The starting design is a 114-residue nanobody against a GRAM domain-containing protein from Sinomicrobium. Every structure and binding outcome here comes from a prediction model, not from measurement. Residues are numbered sequentially along each chain, without an antibody numbering scheme.

Target: MLLCASRNEIGNKKKIEKIVGKPCTIADRVKIGGVHSPEMDIISSSVKLHNLIILNKSHSTSCTLELRPGGIILRFFAAMNKYMFLIPYYKLSIHKINTSIYAIHKDDYHVNIDVRNEAGRDFIKKILKSKSDSYPTFIDDL

Starting nanobody: QVQLVESGGGLVQVGGSLRLSCVVSGSDFSLSLVGWYRQAPGKRREMVADIDTVDGTEYAGSVKGRFTISRDNAKKTSYLQMNNVKPEDTGVYYCRLIYGREYWGQGTQVTVSS

The predicted pose of the binder on its target:
């Protein structure tokens, strides 16, 4: 799900928590190190997304990833608005293209990102670990 | 330096066919989204077709079923096959590349005559 974070923050909170879970607790953050990625660059995307992720004429759109118990949030700024792409773990796949470029998929949507450095690659590994650990509880009982 | 060079434009009769080419250098073409846009005189530039890195495509409604976008990553080239062309297809056709940022070619003129 793609949300505009600058509007209807109360309604957005409920939608976010239903799809990817509540914010990680302080105890969770101690165990997993950090829940926000370094900045990464969006290189390209699926045709269905590229008009929403309006890429600048002079430089790439930056993004960050956030870990949640039920999935991830890809955050970016475009067209004067903050956007969130919510990806539950059961719809998430990540494919390494090379040492720097990863494709993040949600079903038939994708975003190709430059994770830039080792800190970005380490965050991707953390996402994959969290996804693997979540499978016994991935079914939403609400 | 990323460069885009369109070719294959020219004069074509109504109902005829034409194939445009966009050769790309200076980027990782296989990681790029590629599109074709067109501009008729006095009109805004409009999307014609886009193709992503897994060959997902999108077309303007006015060209669906008549135009086909494709890519050859080995040749770093995108093609626009234009079939059953109409007078409203006349304009300058631009290649657009998304690779981190947006890049444009110089354009190639297509003129549909009766």
């Amino acid at each position: 799900m793609l949300l505009c974070a600058s509007r209807n923050e109360i309604g957005n909170k409920k939608k976010i928590e239903k799809i990817v879970g509540k914010p990680c607790t302080i105890a969770d953050r101690v165990k997993i190190g950090g829940v926000h990625s370094p900045e990464m660059d969006i290189i390209s995307s699926s045709v269905k997304l590229h008009n929403l992720i309006i890429l600048n004429k002079s430089h790439s759109t930056s993004c960050t990833l956030e870990l949640r118990p039920g999935g991830i949030i890809l955050r970016f700024f475009a067209a004067m608005n903050k956007y969130m792409f919510l990806i539950p773990y059961y719809k998430l796949s990540i494919h390494k293209i090379n040492t720097s470029i990863y494709a993040i998929h949600k079903d038939d949507y994708h975003v190709n990102i430059d994770v830039r450095n080792e800190a970005g690659r380490d965050f991707i590994k953390k996402i994959l670990k969290s996804k693997s650990d979540s499978y016994p509880t991935f079914i939403d009982d609400l | 330096q990323v460069q885009l060079v369109e070719s294959g434009g020219g004069l074509v009769q109504v109902g005829g066919s034409l194939r445009l080419s966009c050769v790309v250098s200076g980027s990782d073409f296989s990681l790029s989204l590629v599109g074709w846009y067109r501009q008729a005189p006095g009109k805004r530039r409009e999307m014609v077709a886009d193709i992503d890195t897994v060959d997902g495509t999108e077309y303007a409604g006015s060209v669906k079923g008549r135009f086909t976008i494709s890519r050859d990553n080995a040749k770093k080239t995108s093609y626009l096959q234009m079939n059953n062309v109409k007078p409203e297809d006349t304009g300058v056709y631009y290649c657009r590349l998304i690779y981190g940022r947006e890049y444009w070619g110089q354009g190639t003129q297509v003129t549909v005559s009766s």

The nanobody sits against a patch of target strands and a neighbouring helix. In CDR1, L31 rests on target I97 and I101. In CDR2, D52 hydrogen-bonds to the backbone of target V47, and T53 to target H110 and N112. Binder D50 and R96 hydrogen-bond to target H50, while CDR3 pairs backbones with target I43. Each mutant is made from, and compared with, the best design so far, called the template.

## Mutant 1

The swaps are S to A at position 32, T to S at 53 and E to L at 58. S32 grazes target S44, T53 bonds to target H110 and N112, and E58 lies against target V47. The predicted outcome is a gain, and all three swaps enter the template.

The new residues keep the same partners, although CDR3 loses contact with target L55 and K57. Leucine probably suits the nonpolar V47 better than a charged glutamate does, but no swap is tested alone.

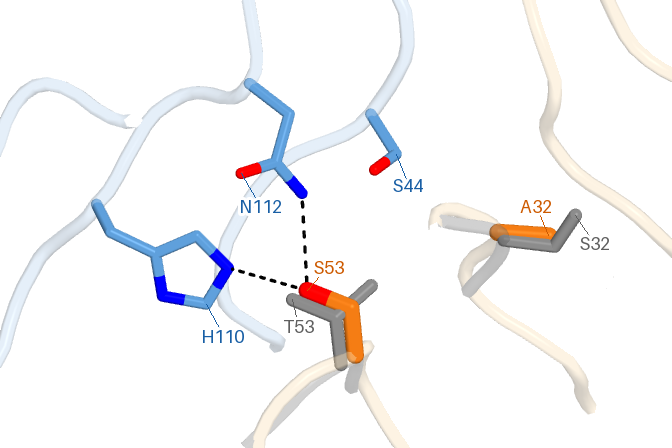
T to S at 53 and S to A at 32 with target S44, H110 and N112, showing old side chains in gray, new ones in orange and target residues in blue. Throughout, dashed lines are the polar contacts of just the one model drawn; the text counts only contacts that most of the models share.

## Mutant 2

The swaps are V to F at position 54 and G to R at 100. V54 touches target H110, and G100 pairs backbones with target I43. Predicted affinity goes up, and both swaps are carried forward.

F54 spreads across target A103, H105 and H110. R100 keeps the backbone pairing, lies along target I43, adds backbone bonds to target S60 and N56, and forms a salt bridge with target D114. Binder L31 also reaches I43. Both larger side chains plausibly cover surface that was left open.

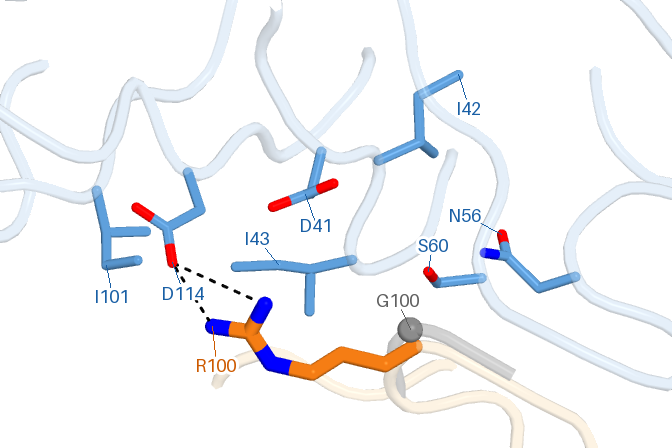
G to R at 100 with target D41, I42, I43, N56, S60, I101 and D114.

## Mutant 3

The swaps are L to Q at position 31, R to F at 96 and R to Y at 101. L31 nestles among target I43, I97 and I101, R96 bonds to target H50, and R101 touches target H59. This binder is expected to bind far less tightly, so the template stands.

The model cannot place it reliably. A polar amide among isoleucines, or the loss of arginine's hydrogen-bond donor, could be responsible.

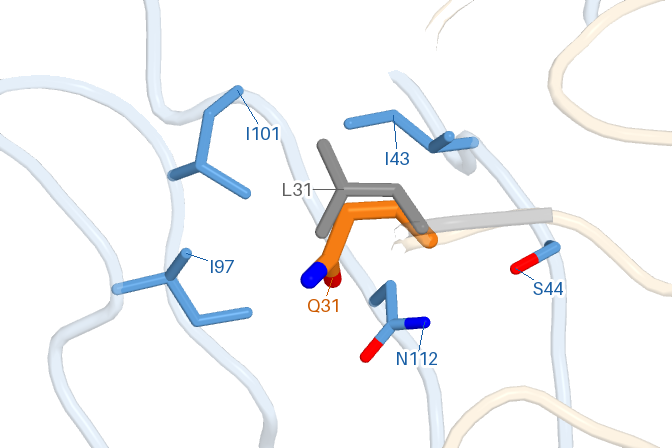
L to Q at 31, overlaid on the template, with target I43, S44, I97, I101 and N112.

## Mutant 4

The swaps are G to Y at position 56, L to Y at 58 and R to Q at 100. G56 skims target V47, L58 covers target V47 and N51, and R100 anchors CDR3 at target I43 and D114. Against the template, the computed outcome is a large loss.

The nanobody docks differently: Y56 meets target L128, K129 and S132, Y58 meets target Y89, Y90, K131 and P136, and Q100 makes a backbone bond to target H95. Two bulky rings may not fit beside V47, and glutamine cannot form the salt bridge.

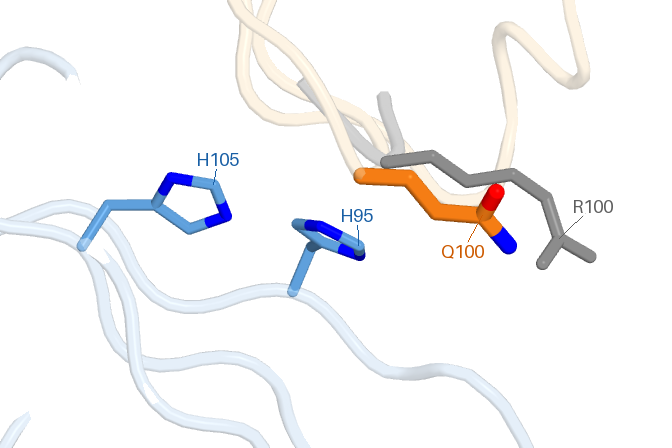
R to Q at 100, in an overlay of the two binders, with target H95 and H105.

## Mutant 5

The swaps are D to Y at position 52 and R to N at 101. D52 sits among target S46, V47 and H110, bonding to the V47 backbone, while R101 touches target H59. Predicted affinity drops sharply, and neither swap is kept.

No dependable docking emerges. A short carboxylate is well suited to accepting a backbone hydrogen bond, and tyrosine may be too large to take its place.

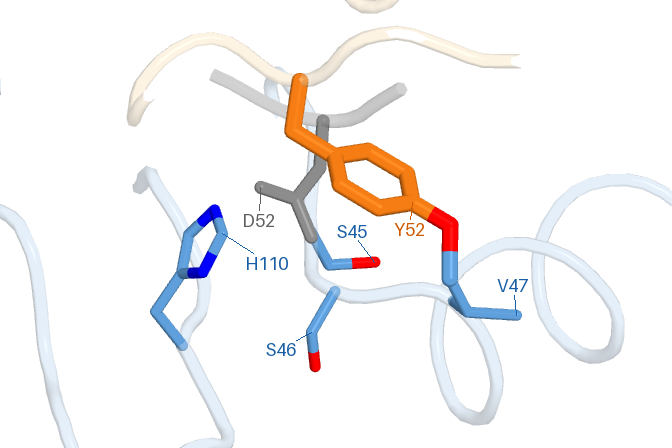
D to Y at 52 with target S45, S46, V47 and H110.

## Mutant 6

The swaps are S to P at position 53, F to A at 54 and R to Y at 101. S53 bonds to target H110 and N112, F54 covers target A103, H105 and H110, and R101 touches target H59. The mutant is predicted to bind much more weakly and is set aside.

P53 and A54 only brush the target, and binder L31 and I98 lose contacts, while Y101 touches target H59 and S60. The CDR2 changes look costlier, since proline has no hydroxyl and alanine has little reach.

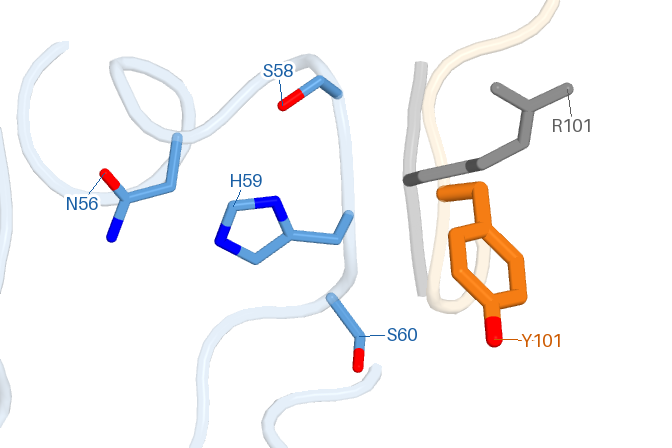
R to Y at 101 with target N56, S58, H59 and S60.

## Mutant 7

The swaps are L to G at position 33 and D to S at 50. L33 leans on target V47 and H50, whereas D50 by now only grazes V47. The modelled outcome is a wash, and the template stays.

G33 makes little contact, and S50 settles against V47. The bonds from binder L31 to target N112 and from binder S53 to target H110 disappear. These contacts may be individually dispensable, or S50 may compensate.

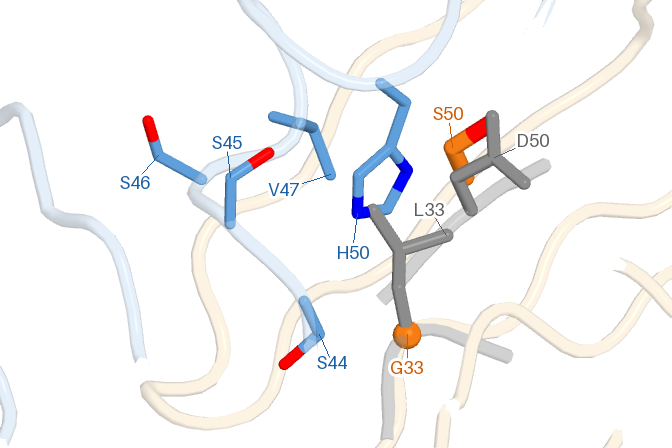
L to G at 33 and D to S at 50 with target S44, S45, S46, V47 and H50.

## Mutant 8

The swaps are L to T at position 31, A to R at 32 and D to S at 52. L31 fills the target's isoleucine patch, A32 skims target S44, and D52 holds the backbone of target V47. Computed affinity falls steeply, leaving the template unchanged.

The docking is uncertain. Threonine offers less nonpolar surface, arginine may crowd the strand, and serine may not reach the backbone. Any of these could contribute.

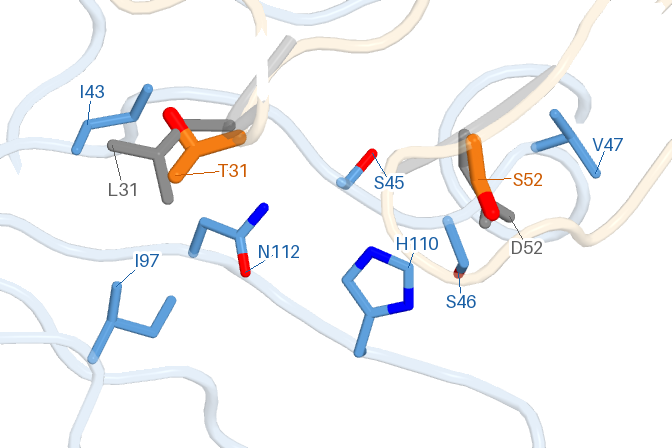
L to T at 31 and D to S at 52, overlaid on the template, with target I43, S45, S46, V47, I97, H110 and N112.

## Mutant 9

The swaps are L to V at position 31, D to I at 52 and F to L at 54. The old residues meet the target's isoleucine patch, V47 backbone and H105/H110 surface, respectively. Binding is expected to be far weaker, and the mutant is dropped.

The model finds no convincing placement. Nonpolar character alone seems insufficient: valine and leucine are smaller than what they replace, and isoleucine's side chain cannot hydrogen-bond.

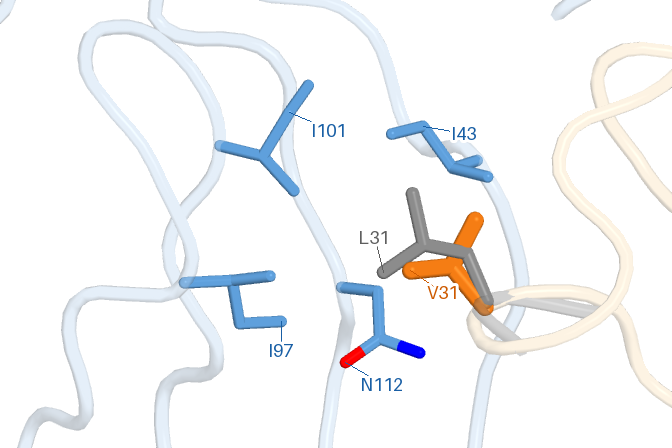
L to V at 31, overlaid on the template, with target I43, I97, I101 and N112.

## Mutant 10

The swaps are S to V at position 53, I to G at 98 and R to G at 100. S53 bonds to target H110 and N112, I98 touches target S44, H50 and N56, and R100 spans target I43 and D114. The predicted result is a heavy loss, so nothing carries forward.

The complex is poorly defined. Earlier designs docked with glycine at 100, which points toward the missing hydroxyl, the missing isoleucine, or a CDR3 made too flexible by two glycines.

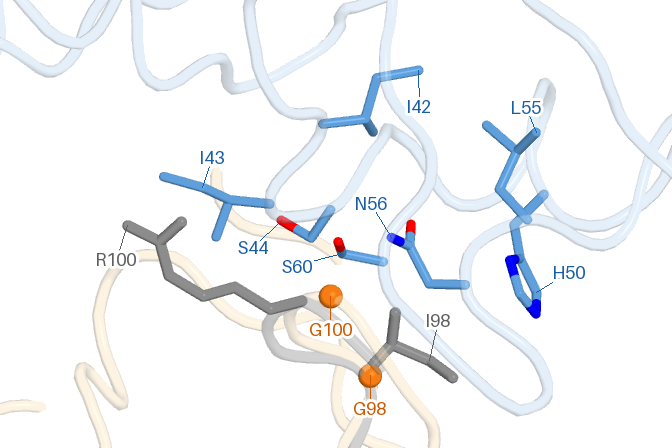
R to G at 100 and I to G at 98, overlaid on the template, with target I42, I43, S44, H50, L55, N56 and S60.

## Mutant 11

The swaps are I to Y at position 51, F to S at 54 and T to Y at 57. I51 and T57 lightly touch target V47, while F54 covers target A103, H105 and H110. Modelled affinity is far down, and the template is retained.

Neither tyrosine gains a firm contact. S54 bonds to H110, but binder L31 and S53 lose their bonds to target N112, and L31 leaves target I43. One hydrogen bond probably cannot replace the ring's broad contact, though the tyrosines may also disturb CDR2.

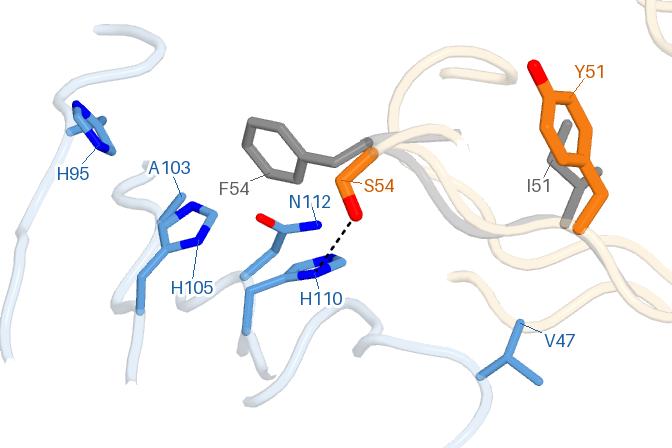
F to S at 54 and I to Y at 51 with target V47, H95, A103, H105, H110 and N112.

## Mutant 12

The swaps are L to I at position 33 and D to Y at 50. L33 rests on target V47 and H50, and D50 scarcely reaches V47. This binder is predicted to bind less tightly and is not kept.

I33 touches target S44, S45 and H50, and Y50 lies against V47 and bonds to H50. However, binder L31 loses target I43 and N112, and binder I98 loses target S44. The ring may win local contacts while nudging the other loops away.

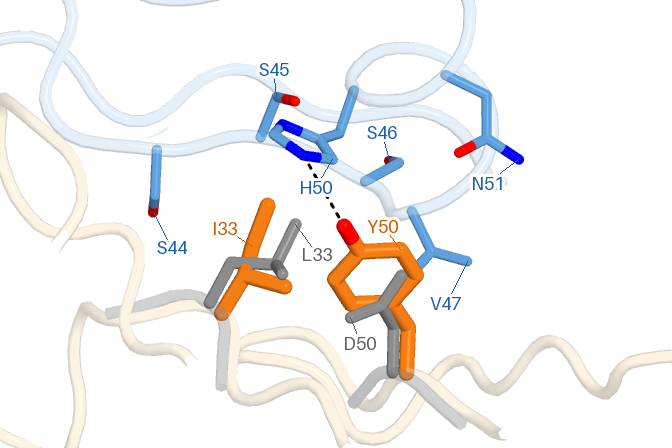
L to I at 33 and D to Y at 50 with target S44, S45, S46, V47, H50 and N51.

## Mutant 13

The swaps are A to N at position 32, S to L at 53 and Y to V at 99. A32 grazes target S44, S53 bonds to target H110 and N112, and Y99 lies on target I43. The computed outcome is a large loss, and the template holds.

No trustworthy arrangement appears. Like proline and valine, leucine lacks the hydroxyl that position 53 seems to need. Crowding at 32 or reduced coverage of I43 may add to the cost.

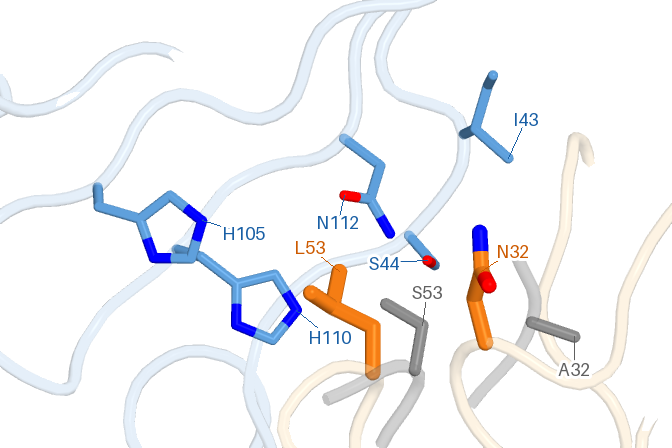
S to L at 53 and A to N at 32, overlaid on the template, with target I43, S44, H105, H110 and N112.

## Mutant 14

The swaps are L to I at position 31 and L to P at 58. L31 sits in the target's isoleucine patch, and L58 covers target V47 and N51. Predicted affinity is down, so both leucines stay.

I31 keeps all of leucine's partners, while P58 keeps V47 but loses N51. That small change does not clearly explain the result. Proline may also strain the binder's backbone.

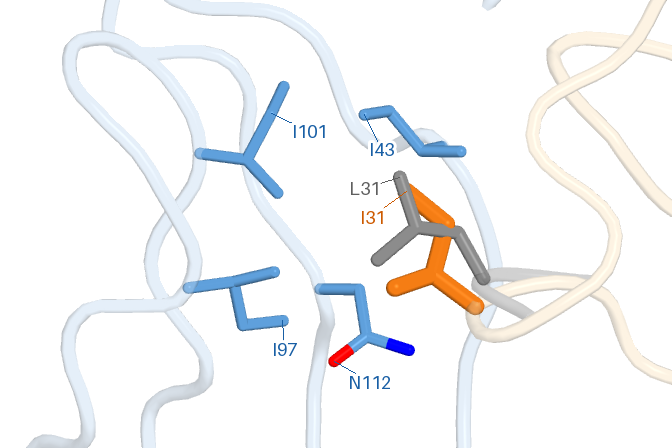
L to I at 31 with target I43, I97, I101 and N112.

## Mutant 15

The swaps are L to I at position 33 and R to F at 100. L33 touches target V47 and H50, and R100 lies along target I43 and forms the salt bridge with target D114. This binder is expected to bind about as tightly as the template, which stays.

I33 touches target S45 and H50. F100 keeps the backbone pairing with I43 and covers target D41, I43, S60 and D114. Broad packing can apparently stand in for the salt bridge. With I33 tolerated here, tyrosine becomes the likelier cause of the loss in mutant 12.

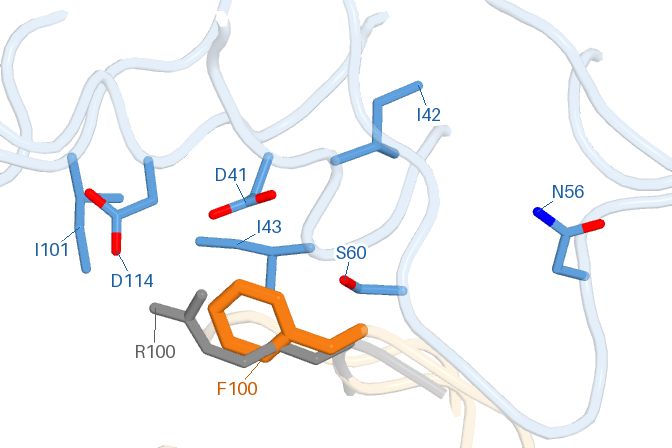
R to F at 100 with target D41, I42, I43, N56, S60, I101 and D114.

## What the target wants

The best design is mutant 2, which carries A32, S53, F54, L58 and R100. It has a confidently modelled interface and is predicted to bind far better than the start.

Final nanobody: QVQLVESGGGLVQVGGSLRLSCVVSGSDFSLALVGWYRQAPGKRREMVADIDSFDGTLYAGSVKGRFTISRDNAKKTSYLQMNNVKPEDTGVYYCRLIYRREYWGQGTQVTVSS

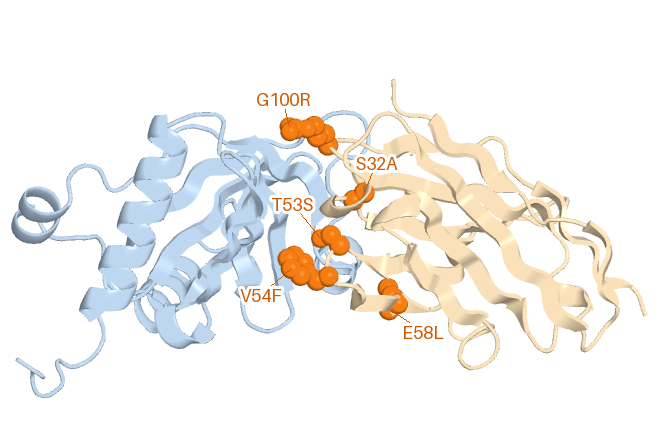
The whole final complex, with the target in pale blue, the binder in pale orange and side chains that differ from the start as orange spheres.

Because swaps came in groups, each position's preference is an inference. The predictions favor leucine at binder position 31 for target I43, I97 and I101, and aspartate at 52 for the target V47 backbone. They favor a small hydroxyl side chain at 53 for target H110 and N112, phenylalanine at 54 over target A103, H105 and H110, and leucine at 58 against target V47 and N51.

In CDR3, they favor backbone pairing between position 100 and target I43, with a large side chain, arginine or phenylalanine, reaching target D114. Binder R96, I98, Y99 and R101 are best retained, since every mutant changing them fares far worse. So is the untested E102, which forms a salt bridge with target K57.

Position 33 appears tolerant, and 50 accepts serine. The predictions disfavor polar residues at 31, larger ones at 32, nonpolar ones at 53, small ones at 54, and added tyrosines or prolines in and around CDR2.